Self-test: what does this tetratricopeptide repeat surface ask of a binder?

One tryptophan stands out on this surface: a broad aromatic side chain with an aspartate close by, so that a binder can meet greasy and charged chemistry side by side. The target that carries it is a tetratricopeptide repeat protein from Bacteroidota, and the binder is a three-helix minibinder. Everything below, structures and outcomes alike, is computed by a model that estimates binding; nothing has been measured, and whether any of these designs really binds is unknown.

Target sequence: MKSSIQILALTALQLMFIHSFAQDWQYYDSLSVQNQLNNEWDAAIENAEKALQLVEEKFGVNDTTYANACYVLGLIYRKIGDYKLAKEYYSKTKVIRENLLGKENHSYAEICNGLALLN

Starting design, the first baseline: SERARIKEKLIAILALPMEDREEALNELEDEFEDLVDDDDDDDDDDDDDDIIKDAFYTLYFRVADYKRQKQ

Folding the sequences together gives this model.
Amino acid sequence: MKSSIQILALTALQLMFIHSFAQDWQYYDSLSVQNQLNNEWDAAIENAEKALQLVEEKFGVNDTTYANACYVLGLIYRKIGDYKLAKEYYSKTKVIRENLLGKENHSYAEICNGLALLN
Amino acid sequence: SERARIKEKLIAILALPMEDREEALNELEDEFEDLVDDDDDDDDDDDDDDIIKDAFYTLYFRVADYKRQKQ
């Protein structure tokens, strides 16, 4: 009897925490950076992909925040050696930055340099 | 080591509310510049330096995004 009540109370508290944290793309983006700093690459991918999904839902794909989320995935895949996926994400970043910021923008130059380093 | 200390500070900044991150990043910037300006006779992994640099600038980009979106 009291074990069932205790389990129910812990589950309710855990759900409240999950809902509180799971609502913000910035939460998952921050976790992915922390994962990278700690060399937790599988978790970094999962969290960065969730952030990208939430950013797409909130801002759409023609947006600098979406481009920045793609860039983070490119960085992760480059570090783990998946250069095909790294190039795909950097290329998405490049197109969006070019369209929104122009070819003379520092952020566009940054991604062009990132693509060159993959070759 | 200096790299481990900078990583710990970046992780601590990630635990801050977005409103507080810019000031913390500005305070860390001097230590980051020392890492960037450091003579290359240290045998530390270049990938580790890249990870730290990437994380630092990612956090600055996110602060800029947050300010733009909040307005």

The tryptophan is target W25, and the aspartate is D29. In the starting model, binder R62 packs against both and forms a salt bridge with D29. Helix 1 of the binder sets L10, I11 and L14 against target S30, V33, Q34 and L37. Helix 3 supplies most of the rest: I51 and A55 near L37, L59 on V33, D50 paired with K79, and polar contacts from D65, R68 and Q69 to N68, T64 and T65. Each variant below carries one mutation on the current baseline. Try to guess each outcome before reading on.

The first variant is D65→E, on helix 3. The aspartate hydrogen-bonds to target N68. Does one extra carbon in the side chain matter?

Prediction: predicted affinity stays about level, and the baseline is kept. E65 still hydrogen-bonds to N68, probably because it keeps the same acidic group.

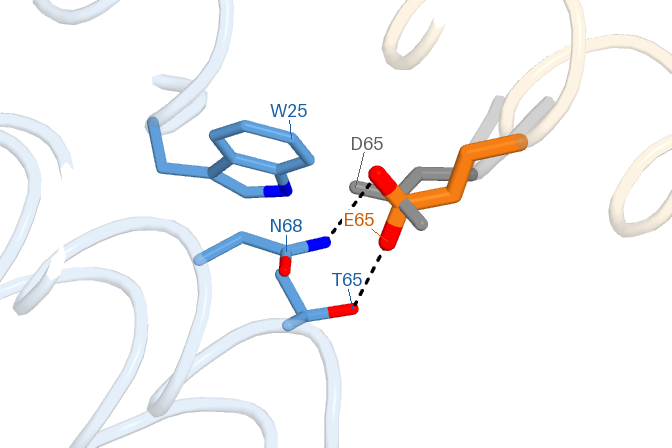
D65→E in close-up, with the old side chain gray, the new one orange, and target residues W25, T65 and N68 blue. Each close-up shows one of several predicted models, with close polar atoms joined by dashes; a bond that most other predictions lack is treated as absent in the text.

Next comes D54→L, also on helix 3, where the aspartate packs on target L75. Would a larger, greasy side chain do better here?

Prediction: predicted affinity falls, so the aspartate stays. L54 actually touches more of the target, reaching Q36, W41, L75 and I76. Elsewhere, D47 gains a salt bridge with K79, while I11 loses Q34. A likely reason for the fall is the lost negative charge, since target R78 and K79 are both positive and close by.

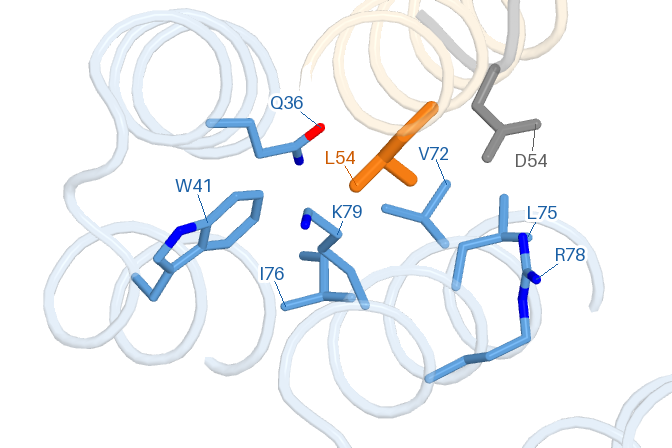
D54→L in close-up, with target residues Q36, W41, V72, L75, I76, R78 and K79.

The same aspartate, still packing on L75, can be swapped for an aromatic: D54→F. How does a ring fare in this spot?

Prediction: a large drop in predicted affinity; the baseline is unchanged. The model no longer settles on a trustworthy placement of the binder, so the new contacts cannot be read. Phenylalanine also removes the negative charge, and its added bulk may make matters worse.

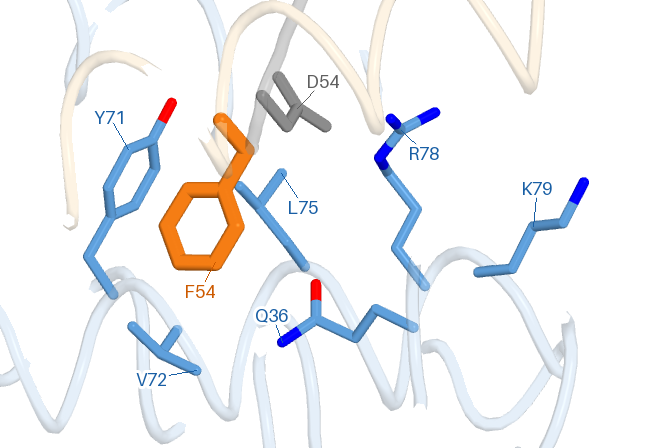
D54→F in close-up, with target residues Q36, Y71, V72, L75, R78 and K79.

In A15→G, the mutation falls on helix 1, at an alanine with no lasting contact to the target. Is glycine, which tends to loosen helices, a problem?

Prediction: almost no change in predicted affinity, and A15 remains. G15 makes no steady contact either, though neighboring I11 stops packing on L37. With no direct contact at stake, a small effect is plausible.

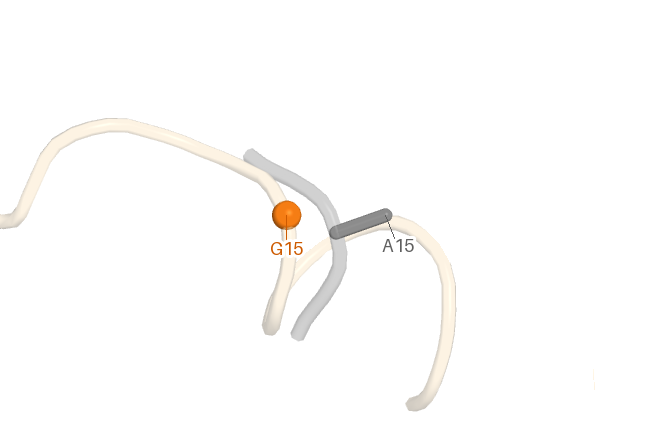
A15→G in close-up, where no target residue is close enough to be drawn.

Y66→F removes a hydroxyl from helix 3. The tyrosine only grazes target Q26. Is that hydroxyl worth keeping?

Prediction: predicted affinity is roughly the same, and the tyrosine stays in the baseline. F66 has no steady contact with the target. The old contact was probably too slight for its loss to register.

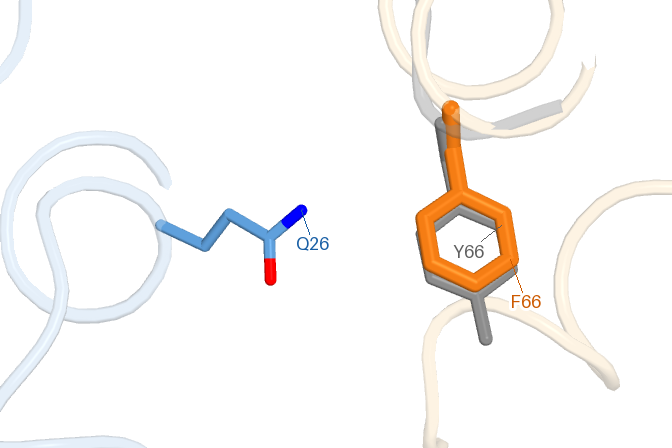
Y66→F in close-up, with target residue Q26.

I11→V trims a side chain on helix 1 that packs on target Q34 and L37. Does the smaller residue leave a costly gap?

Prediction: predicted affinity barely moves, so I11 is retained. V11 keeps Q34 but loses L37, as its smaller size would suggest. Away from the mutation, D65 gains a hydrogen bond to T64.

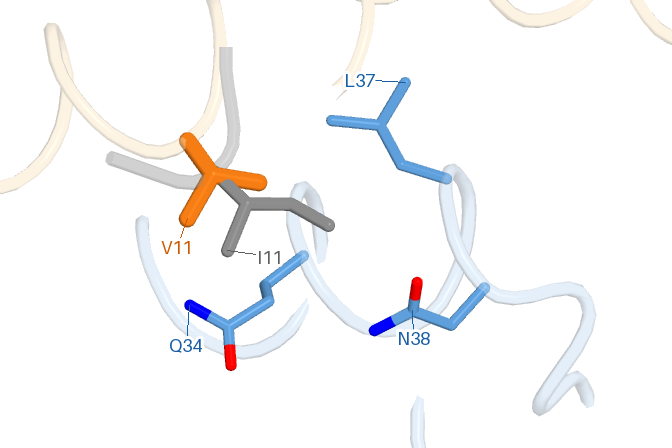
I11→V in close-up, with target residues Q34, L37 and N38.

The variant R21→E reverses a charge on helix 2. The arginine hydrogen-bonds to target S30. What does the reversal cost?

Prediction: nothing clear; predicted affinity holds about level and R21 stays. E21 merely brushes Q26, so the bond to S30 is gone. Other contacts shift: D47 forms a salt bridge with K79, the backbone of F61 hydrogen-bonds to N68, F61 packs on S107, and R62 no longer packs on D29. These gains may offset the losses, though the contacts cannot prove it.

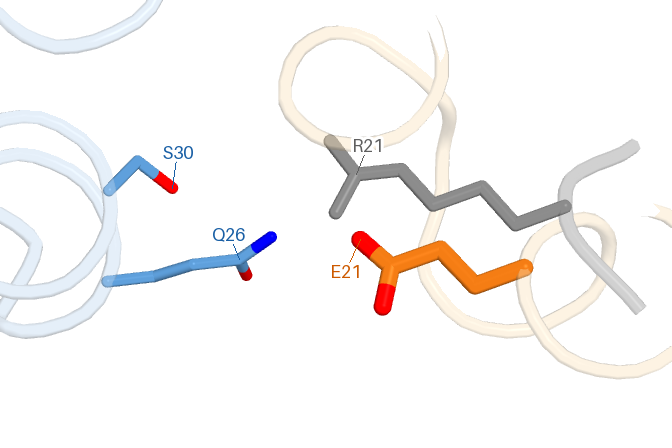
R21→E in close-up, with target residues Q26 and S30.

D38→E lengthens an acidic side chain on helix 2 that has no steady contact with the target. Can it matter from there?

Prediction: predicted affinity is about even with the baseline, which keeps D38. E38 also stays clear of the target, and the charge is unchanged, so little effect is expected. R62 does pick up a hydrogen bond to the backbone of N68.

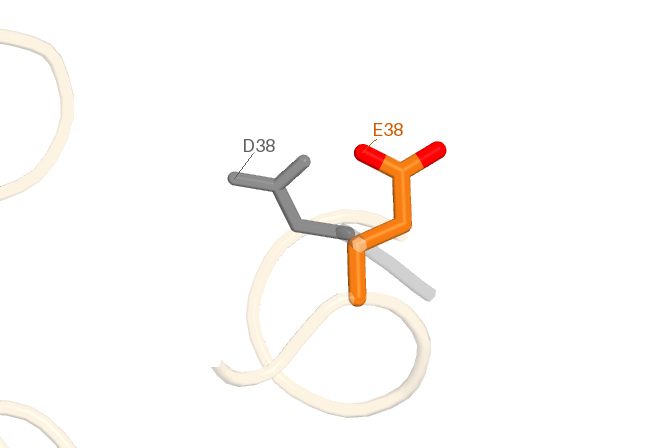
D38→E in close-up, where no target residue is close enough to be drawn.

D41→A removes a charge from a binder loop. This aspartate, too, lacks a steady contact with the target. Does the charge help from a distance?

Prediction: not noticeably. Predicted affinity is about unchanged, and D41 stays. A41 makes no steady contact, which suggests that this loop position lies outside the working interface.

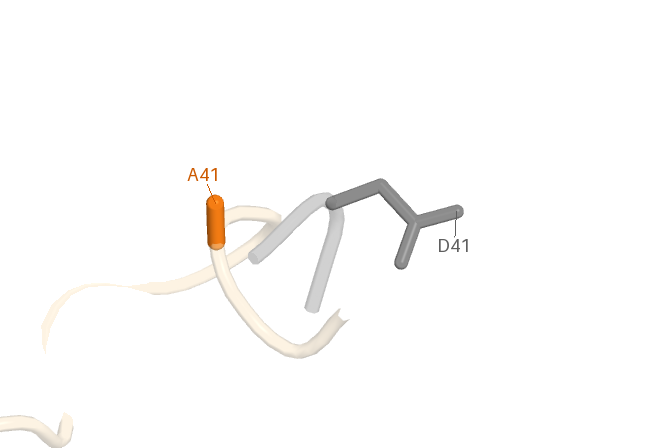
D41→A in close-up, where no target residue is close enough to be drawn.

At L59→W, helix 3 exchanges a leucine that packs on target V33 for the largest natural side chain. Does more surface mean more grip?

Prediction: predicted affinity falls steeply, and L59 is kept. The model offers no reliable arrangement of the complex, so there are no new contacts to interpret. Tryptophan's bulk is the likely culprit where leucine fits.

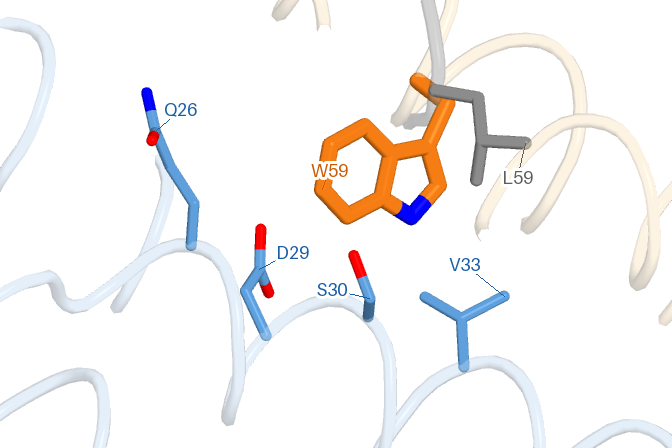
L59→W in close-up, with target residues Q26, D29, S30 and V33.

D50→S, on helix 3, replaces an aspartate that forms a salt bridge with target K79. Can an uncharged polar residue stand in?

Prediction: yes, about equally well; predicted affinity shows no real change, and the baseline keeps D50. S50 hydrogen-bonds to K79, and this remaining polar link may be enough.

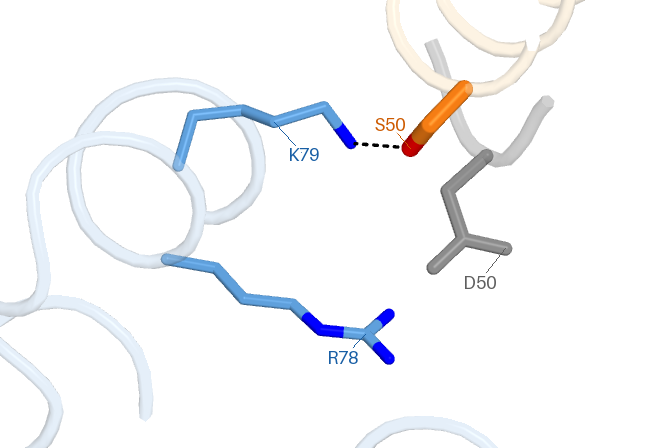
D50→S in close-up, with target residues R78 and K79.

Q69→L, near the end of helix 3, alters a glutamine that packs on target F59 and hydrogen-bonds to T65. Which half of that job counts?

Prediction: predicted affinity is much the same, so Q69 remains. L69 still packs on F59 but cannot replace the side chain's hydrogen bond to T65. Greasy contact with the aromatic ring may make up for that loss.

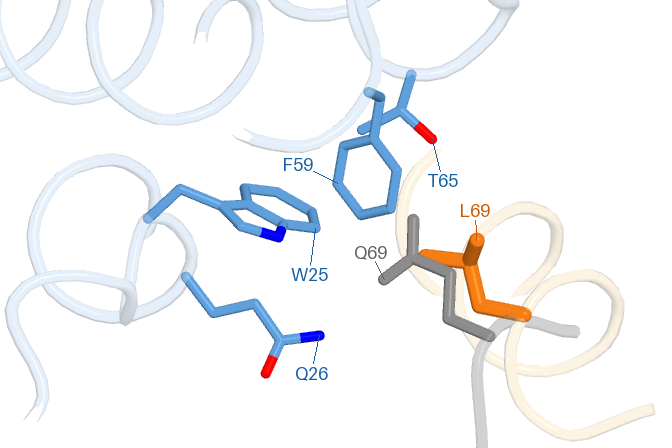
Q69→L in close-up, with target residues W25, Q26, F59 and T65.

Position 11 on helix 1 returns with I11→L. In the baseline, the isoleucine packs on Q34 and L37. Does moving the branch point change anything?

Prediction: hardly; predicted affinity is close to level and I11 stays. L11 packs on the same two target residues, and K7 newly packs on L37. Leucine and isoleucine are alike in size and greasiness, which fits the result.

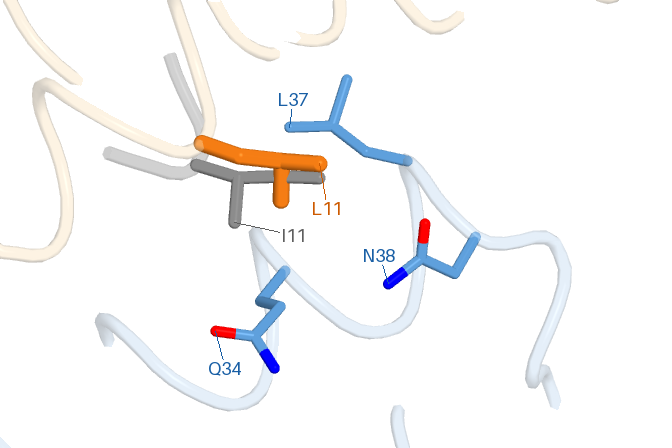
I11→L in close-up, with target residues Q34, L37 and N38.

The converse swap, L14→I, lies one turn further along helix 1. L14 packs on target S30, V33 and Q34. Is this position fussier about shape?

Prediction: it does not appear to be. Predicted affinity is about equal, and L14 is retained. I14 touches the same three residues, as a side chain of matching size might. R62 gains a hydrogen bond to the backbone of N68, while I11 loses L37.

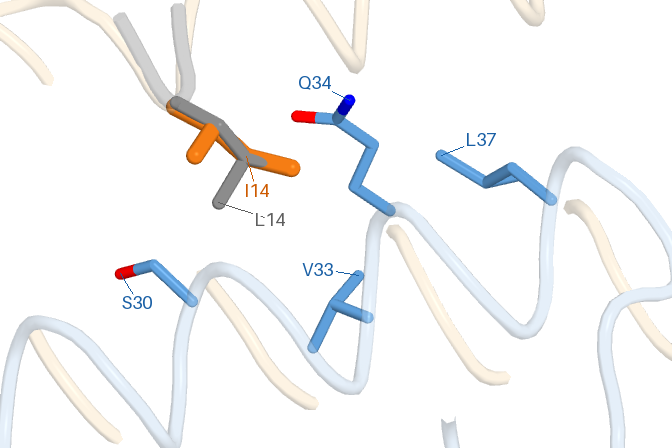
L14→I in close-up, with target residues S30, V33, Q34 and L37.

D65→L revisits the aspartate that hydrogen-bonds to target N68, this time with a greasy side chain of similar size. Can packing replace polarity?

Prediction: predicted affinity drops sharply, and D65 stays. The model cannot place this complex with confidence, so its contacts say nothing useful. Leucine's side chain cannot hydrogen-bond to N68, whereas glutamate's can, which probably explains why the two substitutions differ.

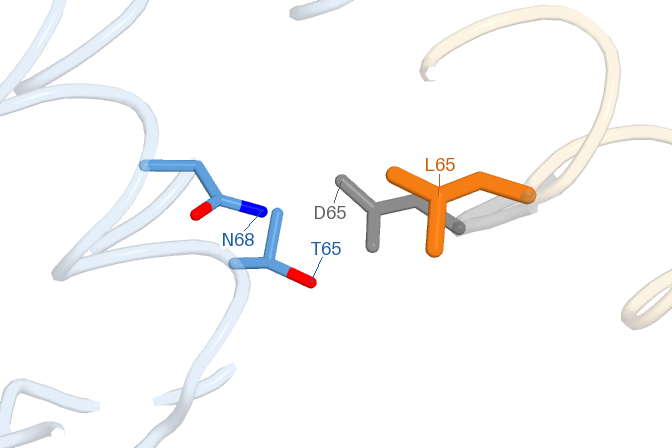
D65→L in close-up, with target residues T65 and N68.

Y57→K puts a positive charge on helix 3 in place of a tyrosine that has no steady contact with the target. Is an aromatic ring worth giving up for a lysine?

Prediction: predicted affinity rises by a large margin, and K57 enters the baseline. The lysine packs on target Y71, K7 packs on L37, and T58 packs on V72. The long, flexible lysine probably makes use of a position where the tyrosine found no firm contact.

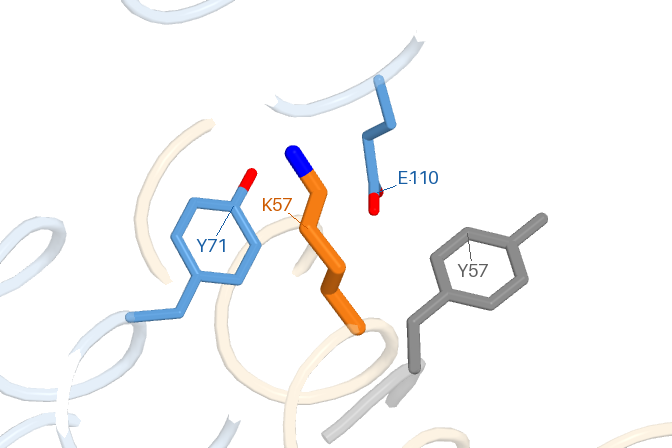
Y57→K in close-up, with target residues Y71 and E110.

With K57 in place, F61→M changes another helix 3 residue. F61 packs on target N68 and Y71. Is the aromatic ring essential?

Prediction: no; predicted affinity rises again, plainly but by less than with Y57→K, and M61 joins K57 in the baseline. M61 packs on the same two residues, and R68 loses its hydrogen bond to T64. The contacts do not explain the gain; methionine's greater flexibility is one possibility.

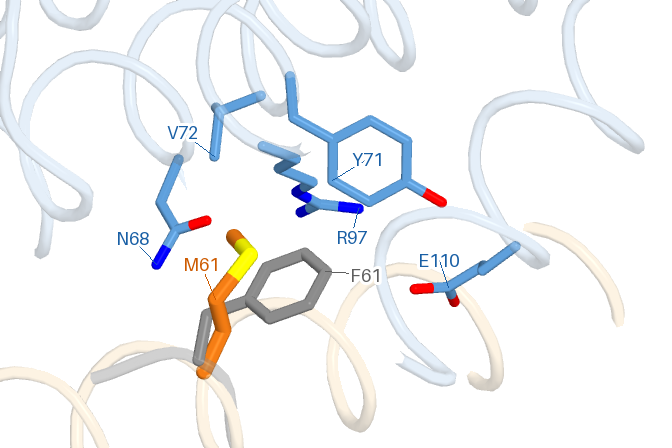
F61→M in close-up, with target residues N68, Y71, V72, R97 and E110.

The best design overall therefore carries Y57→K and F61→M, and its predicted affinity is far above that of the starting design. In its confident model, K57 packs on and hydrogen-bonds to Y71 and forms a salt bridge with target E110, while D54 pairs with R78.

Final design: SERARIKEKLIAILALPMEDREEALNELEDEFEDLVDDDDDDDDDDDDDDIIKDAFKTLYMRVADYKRQKQ

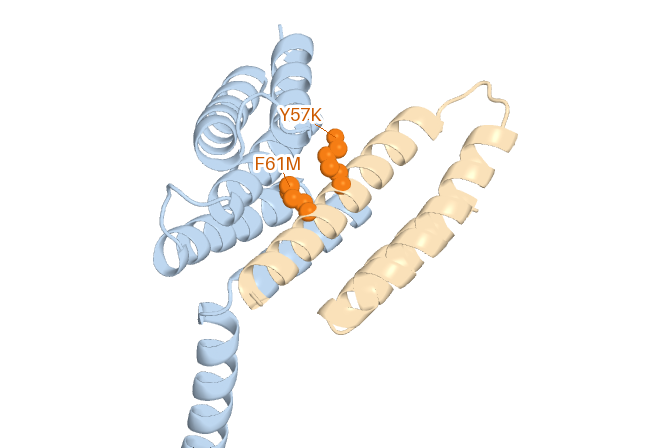
The whole final complex, with the target pale blue, the binder pale orange, and the side chains that differ from the start shown as orange spheres.

What does this target want from a binder? The predictions favor a greasy strip on helix 1, with L10, I11 and L14 facing S30, V33, Q34 and L37. Positions 11 and 14 tolerate the similar aliphatic side chains tried there; L10 was never varied. On helix 3, I51, A55 and L59 extend this strip, and position 59 favors leucine over bulky tryptophan.

Around the strip, charge and polarity matter. Position 54 favors aspartate near R78 and K79, and both greasy replacements do worse. Position 65 favors an acidic side chain that can hydrogen-bond to N68, and leucine is best avoided. At position 50, either aspartate or serine serves opposite K79. R62 meets W25 and D29 in the models, but no mutation tests it.

The clearest gains come from lysine at position 57, beside Y71 and E110, and then methionine at 61, against N68 and Y71. The second was tested only with K57 present, so its value without the lysine is unknown. More contact is not a reliable guide either: L54 touches more of the target than D54 does, yet its predicted affinity is lower.